# Fitting a helical minibinder to a CHRD domain

A surface built from strands and proline-bearing loops poses a mixed chemical problem. Its nonpolar rings and branched side chains lie among histidines, amides and backbone groups, and a partner that strips water from such polar groups generally has to repay them with hydrogen bonds. The target here, a CHRD domain-containing protein from Alphaproteobacteria, presents a surface of this kind.

Target sequence: MVFAALVGATALAGCATVEETAVQATTTTYTAQLTGAQEVGGGDPDGSATAEVSVAKNLDRVCYNVHDIQGIGPITGAHIHRGAMGENGPPVITLEKAPEGGFQGCVGAPEWLQDAMKANFTDYYVNLHTGEYPNGAIRGQLGM

Starting minibinder, 73 residues: QPFDFSNFDPDDEEHFAEMFEKYLEQNGLEASYEAGIKFAEDYMKQIGNGDAADKAWDFMEKYLAKEKKKKKQ

All structures and outcomes are computed, with each effect taken from the score of a predicted interface and none confirmed by experiment. Each trial modifies the reference, meaning the best design so far, and is compared with it. Edits are always in the binder.

## Trial 1: Y33→W/E34→Q

Both edits lie in helix 2, where one enlarges an aromatic ring and the other removes a charge. The starting design cannot be placed reliably on the target, so the old residues have no assignable partners. The variant is inferior by the score. Its placement is also uncertain, leaving no structural explanation.

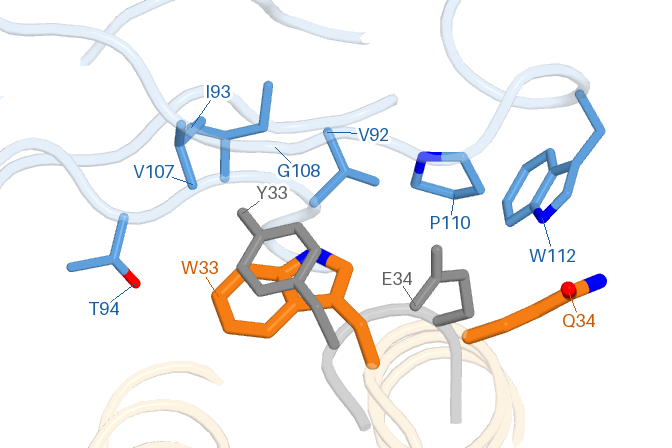
Y33→W/E34→Q near target V92, P110 and W112, with old side chains in gray, new ones in orange and target residues in blue. These views use one predicted model apiece and draw its polar contacts as dashes; a bond that most other predictions lack is treated as absent in the text.

## Trial 2: D51→N/A53→E

In helix 3, a negative charge is removed at position 51 and added at 53, neither of which has defined contacts. The predicted effect is negative. No dependable binding mode emerges, and the effects of the two edits cannot be separated.

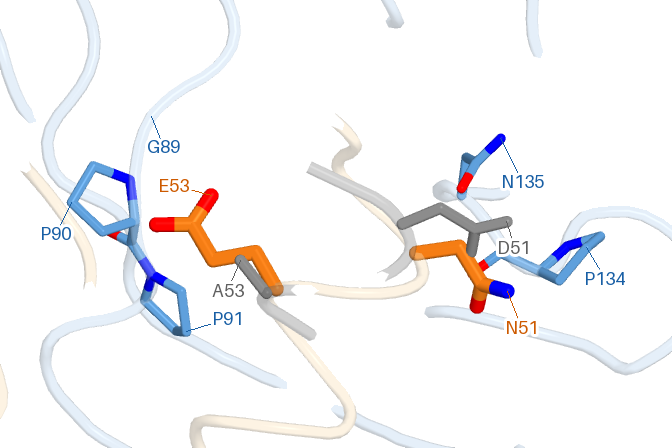
D51→N/A53→E with target P90, P91, P134 and N135.

## Trial 3: E34→W/E41→D

Two helix 2 glutamates, both without known partners, become a bulky aromatic and a shorter acid. The pair is disfavored by the calculation. The binder's position remains unresolved, so no contact accounts for the decline.

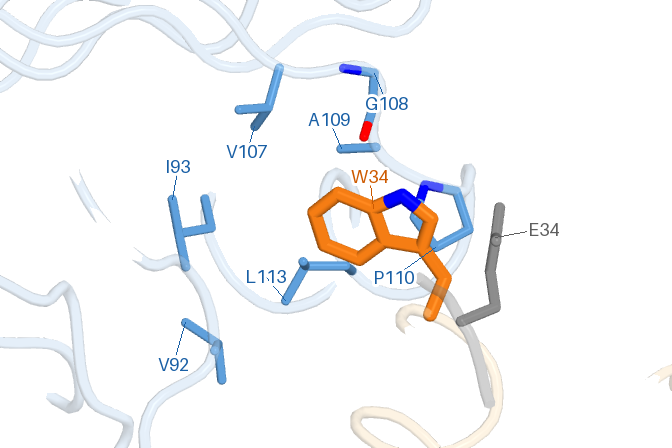
E34→W with target V92, V107, P110 and L113.

## Trial 4: E34→D/A40→M

The acid at 34 is shortened, and alanine 40, further along helix 2, becomes a long, flexible methionine. Neither old residue has an established contact. The combination is predicted to be neutral. Placement is still doubtful, and the starting design stays as the reference.

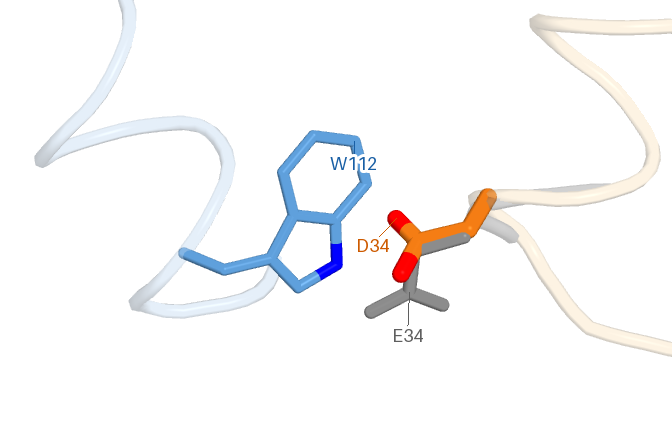
E34→D beside target W112, with the old binder laid onto the new pose.

## Trial 5: E41→H/D58→A

These edits remove one carboxylate from helix 2 and another from helix 3, again with no assignable partners. The result is inferior by the score, and the modelled complex is too uncertain to show why.

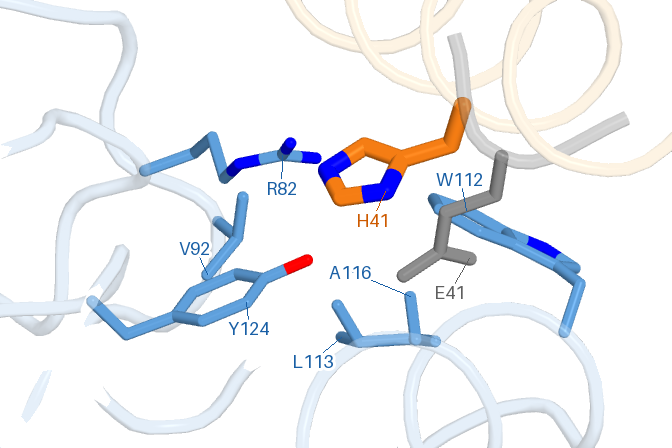
E41→H with target R82, V92 and W112, the old binder superimposed on the new pose.

## Trial 6: D51→N/W57→F

On helix 3 of the still unplaced binder, an acid becomes its amide and an indole shrinks to a phenyl ring. The variant is far superior by the score and becomes the reference.

The binder now adopts a credible pose, with N51 against target P134 and F57 against target P91, V92 and I93. A compact, wholly nonpolar ring plausibly suits that hydrophobic patch, and an amide costs less to shield from water than a carboxylate. Neither edit can take sole credit, although D51→N did not suffice alongside A53→E in trial 2.

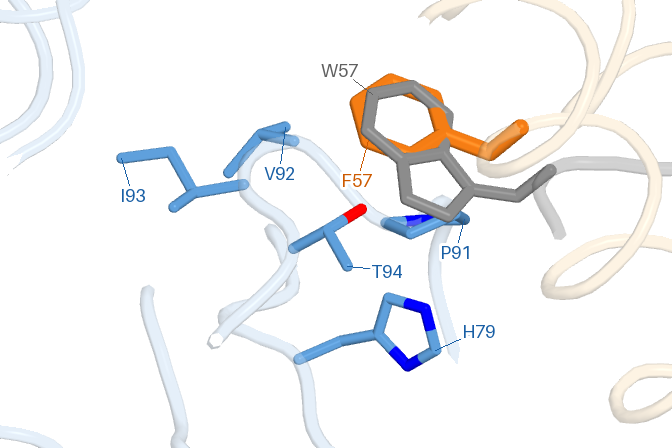
W57→F among target H79, P91, V92, I93 and T94.

## Trial 7: E61→L

Binder E61, in helix 3, forms a hydrogen bond with target T94. Replacing it with leucine is predicted to be beneficial, and the edit is carried forward.

L61 only grazes T94. Elsewhere, binder Y33 gains contact with target L113, while binder E34 loses a hydrogen bond to target W112. The contacts do not clearly explain the gain. The glutamate may have cost more in desolvation than its bond repaid, or the helices may settle differently without it.

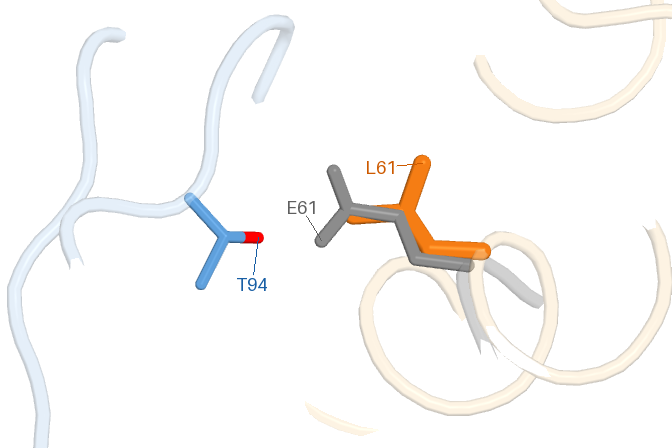
E61→L beside target T94.

## Trial 8: E41→Y/M44→Y

Tyrosines replace two helix 2 residues. E41 forms a salt bridge with target R82 and rests on P90, while M44 lies along the target loop at N88, G89 and P90. The predicted effect is strongly negative.

Y41 keeps the proline contact but loses the salt bridge, and Y44 merely brushes N88. Loss of the ion pair probably contributes, and two rigid rings may fit this loop poorly.

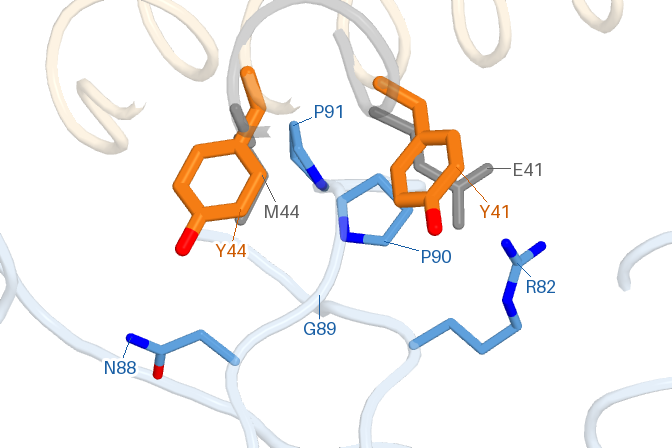
E41→Y/M44→Y with target R82 and the loop from N88 to P91.

## Trial 9: E34→K/I37→M

In helix 2, E34 lies against target W112, and I37 touches target P90, V92 and W112. The edits reverse the charge of the first and give the second an unbranched chain. They are strongly disfavored by the calculation.

K34 still meets W112. M37 keeps V92 and W112 but exchanges P90 for L113, and binder Y33 loses its packing against V92. Isoleucine's branched shape may seat this part of the helix better, though the charge reversal could share the blame.

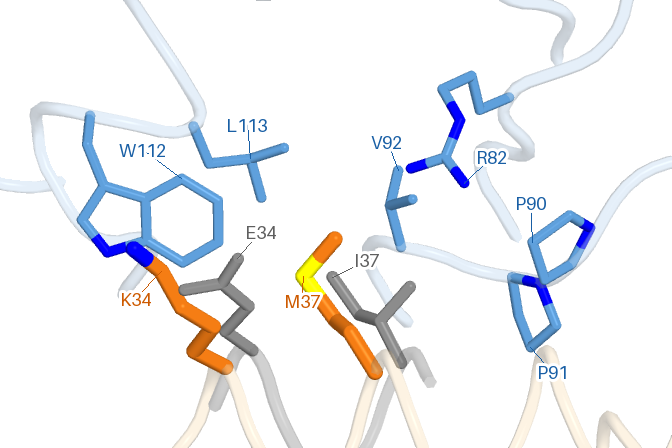
E34→K/I37→M with target P90, V92, W112 and L113.

## Trial 10: E34→Y/N51→K

Tyrosine replaces the glutamate beside target W112. Lysine replaces N51, which contacts target P134 and N135 and makes a backbone hydrogen bond with the latter. The variant is far inferior by the score.

It can no longer be placed with confidence. Added bulk at 34 or a long, charged chain at 51 could each be responsible.

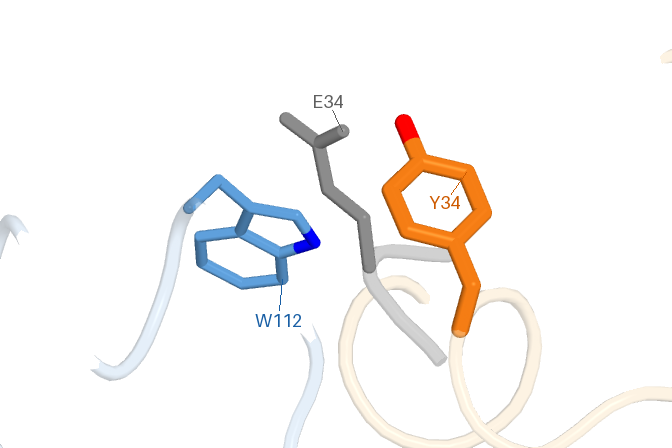
E34→Y beside target W112.

## Trial 11: Y33→F

Binder Y33 forms a hydrogen bond with the backbone of target V92 and sits against V92, P110 and L113. Phenylalanine removes only its hydroxyl. This edit is predicted to be strongly deleterious.

F33 touches the same residues, but the hydrogen bond is gone. Since the packing survives, that bond is the likely source of the difference: a backbone group covered by a ring benefits from having a polar partner.

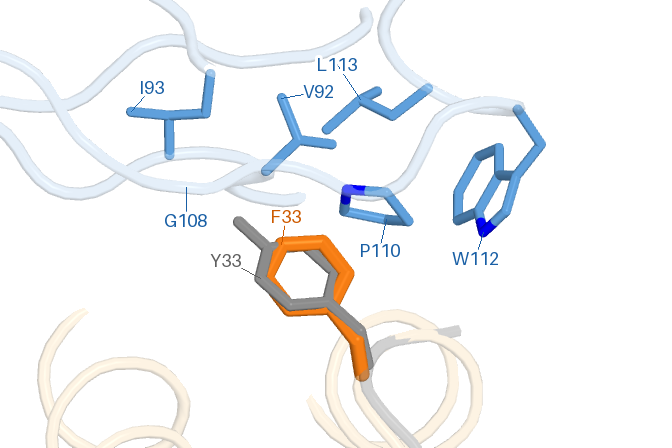
Y33→F with target V92, P110 and L113.

## Trial 12: E41→I

Isoleucine replaces the glutamate that pairs with target R82 and leans on P90. The predicted effect is negative.

I41 retains P90 but cannot form the salt bridge, and binder M44 loses contact with target N88. As with tyrosine in trial 8, nonpolar contact at 41 seems a poor substitute for complementary charge.

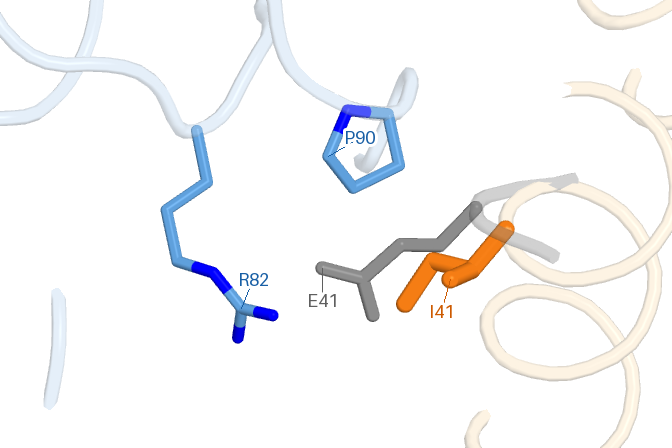
E41→I with target R82 and P90.

## Trial 13: E34→R/M44→H

Arginine replaces E34 next to target W112, and histidine replaces M44 along target N88, G89 and P90. The variant is about equal by the score, so the reference is unchanged.

R34 maintains the W112 contact, whereas H44 scarcely reaches N88. Unless the edits offset each other, neither a negative charge at 34 nor methionine's loop packing is essential. This points tentatively toward I37→M in trial 9, and toward E41→Y or tyrosine's bulk in trial 8.

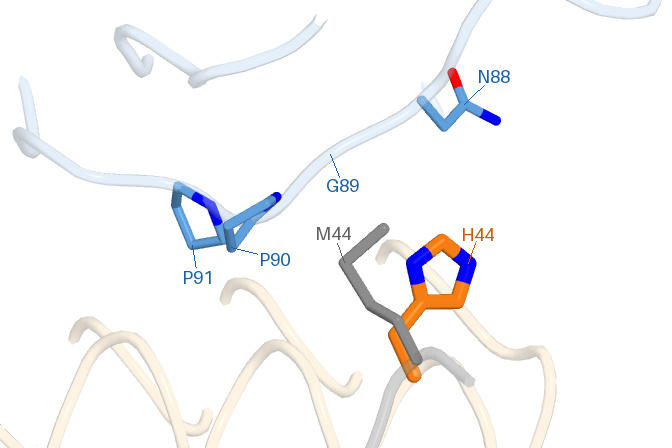
M44→H beside target N88, G89, P90 and P91.

## Trial 14: Y33→W

Tryptophan replaces the tyrosine that bonds to the backbone of target V92 and contacts V92, P110 and L113. The edit is favored by the calculation and enters the reference.

W33 preserves the hydrogen bond, presumably through its indole NH, and its rings now cover target V107, A109 and P110. Binder N51 loses its backbone bond to target N135. Taken with Y33→F, the result suggests that this position rewards an aromatic donor, with the broader ring fitting better. The same edit was part of the losing pair in trial 1, where it came with E34→Q in a binder that had no settled pose.

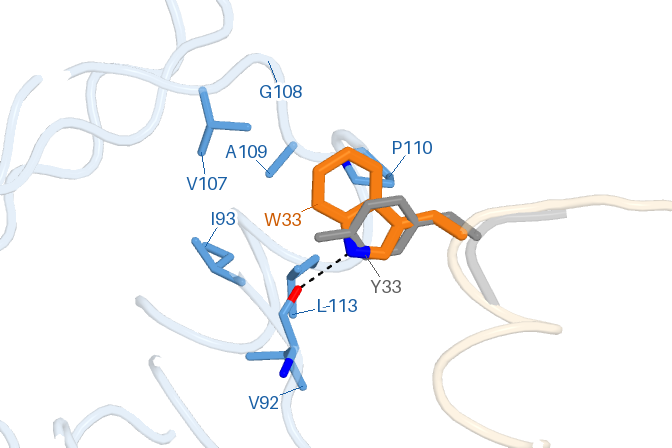
Y33→W with target V92, V107, A109 and P110.

## Trial 15: E34→Q/D58→S

Two acids become neutral: E34, which touches target W112, and D58 in helix 3, which forms hydrogen bonds with target H79 and T94. The predicted effect is strongly negative.

The variant has no reliable pose. Serine may be too short to bridge H79 and T94, but E34→Q is not tested alone and may also contribute.

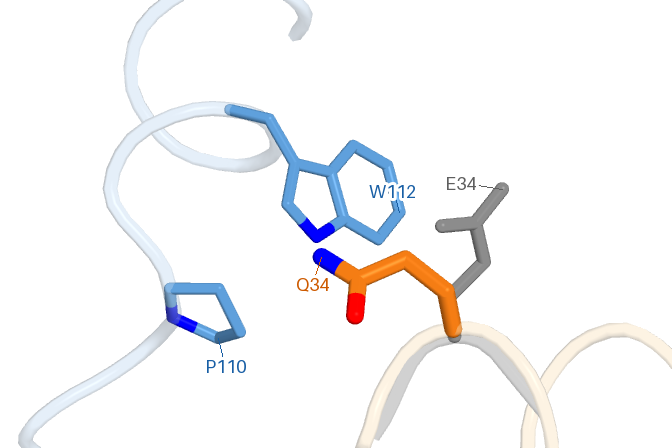
E34→Q near target P110 and W112, with the variant laid onto the earlier design's pose.

## Trial 16: E34→Y/N51→D

Tyrosine again replaces E34 beside target W112, while N51, against target P134, returns to the original aspartate. The pair is predicted to be highly deleterious.

Placement once more becomes uncertain. A preference for a neutral residue at 51 would fit both this result and trial 10, but both variants contain E34→Y, which could equally explain them.

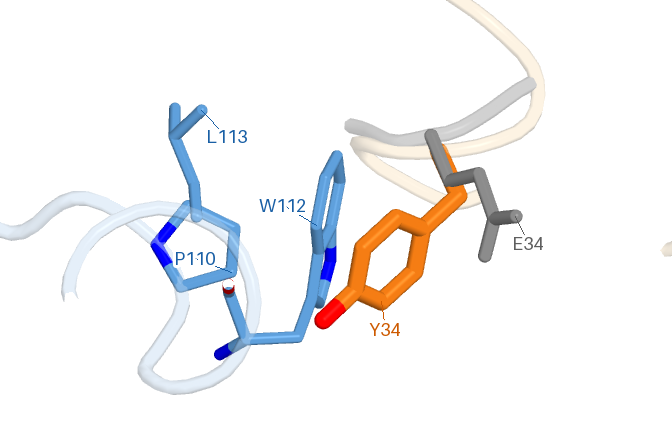
E34→Y near target P110, W112 and L113, the variant superimposed on the earlier design's pose.

## Trial 17: A40→S/G50→N

A40, in helix 2, rests on target P91 and gains a hydroxyl. G50, in helix 3, hardly touches target N135 and gains an amide side chain. The variant is superior by the score and becomes the reference.

S40 stays on P91, N50 lightly contacts target N88 and N135, and binder N51 regains its backbone hydrogen bond to N135. The benefit may come from a local adjustment that restores this bond, but it cannot be assigned to either edit alone.

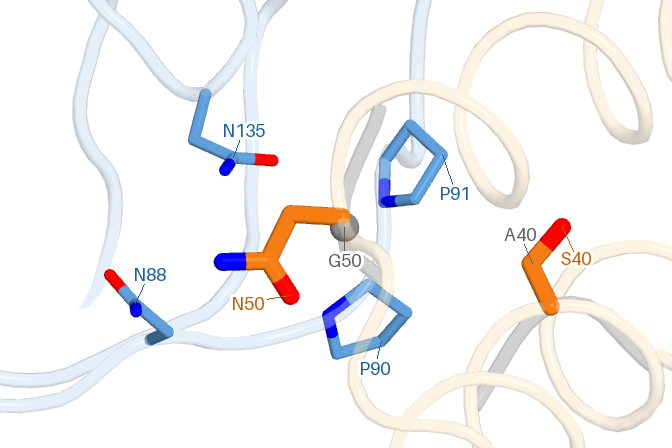
A40→S/G50→N with target N88, P90, P91 and N135.

## The resulting design and what the target wants

The best design overall comes from trial 17 and carries Y33→W/A40→S/G50→N/D51→N/W57→F/E61→L. It is far superior to the start by the score, and its interface is predicted with confidence.

Final sequence: QPFDFSNFDPDDEEHFAEMFEKYLEQNGLEASWEAGIKFSEDYMKQIGNNNAADKAFDFMLKYLAKEKKKKKQ

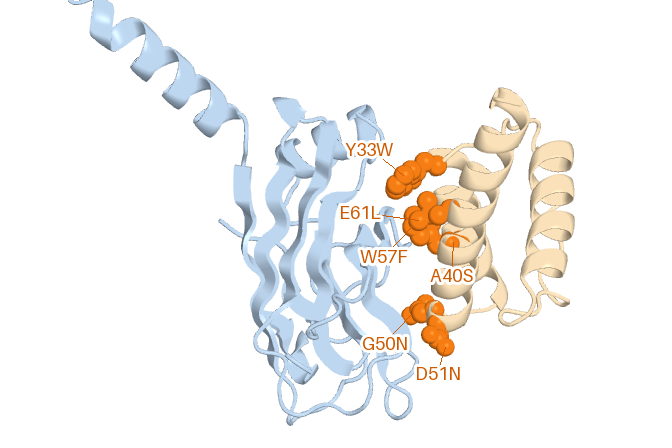
The whole final complex, with the target in pale blue, the binder in pale orange and side chains that differ from the start as orange spheres.

The predictions favor a binder whose helices 2 and 3 cover the target's nonpolar stretch from P90 to I93, with a branched isoleucine at 37 and a compact phenylalanine at 57, although neither choice is tested in isolation. The clearest preference is at binder position 33, for an aromatic side chain that can donate a hydrogen bond to the target's V92 backbone. Tryptophan is preferred to tyrosine there.

Around this core, the favored design is polar. Binder E41 pairs with target R82, binder D58 bonds to target H79 and T94, and the unedited binder D54 rests on target H79 and bonds to H129. Neutral amides at binder positions 50 and 51 face the target loop at P134 and N135, and a small residue at 40 sits on target P91. Methionine at 44 follows the neighboring loop but may be replaceable, while leucine is preferred to glutamate at 61.

The calculations argue most directly against removing the donor at 33 or the acid at 41. Paired edits also caution against methionine at 37, serine at 58, tyrosine at 34 or 44, and a charge at 51.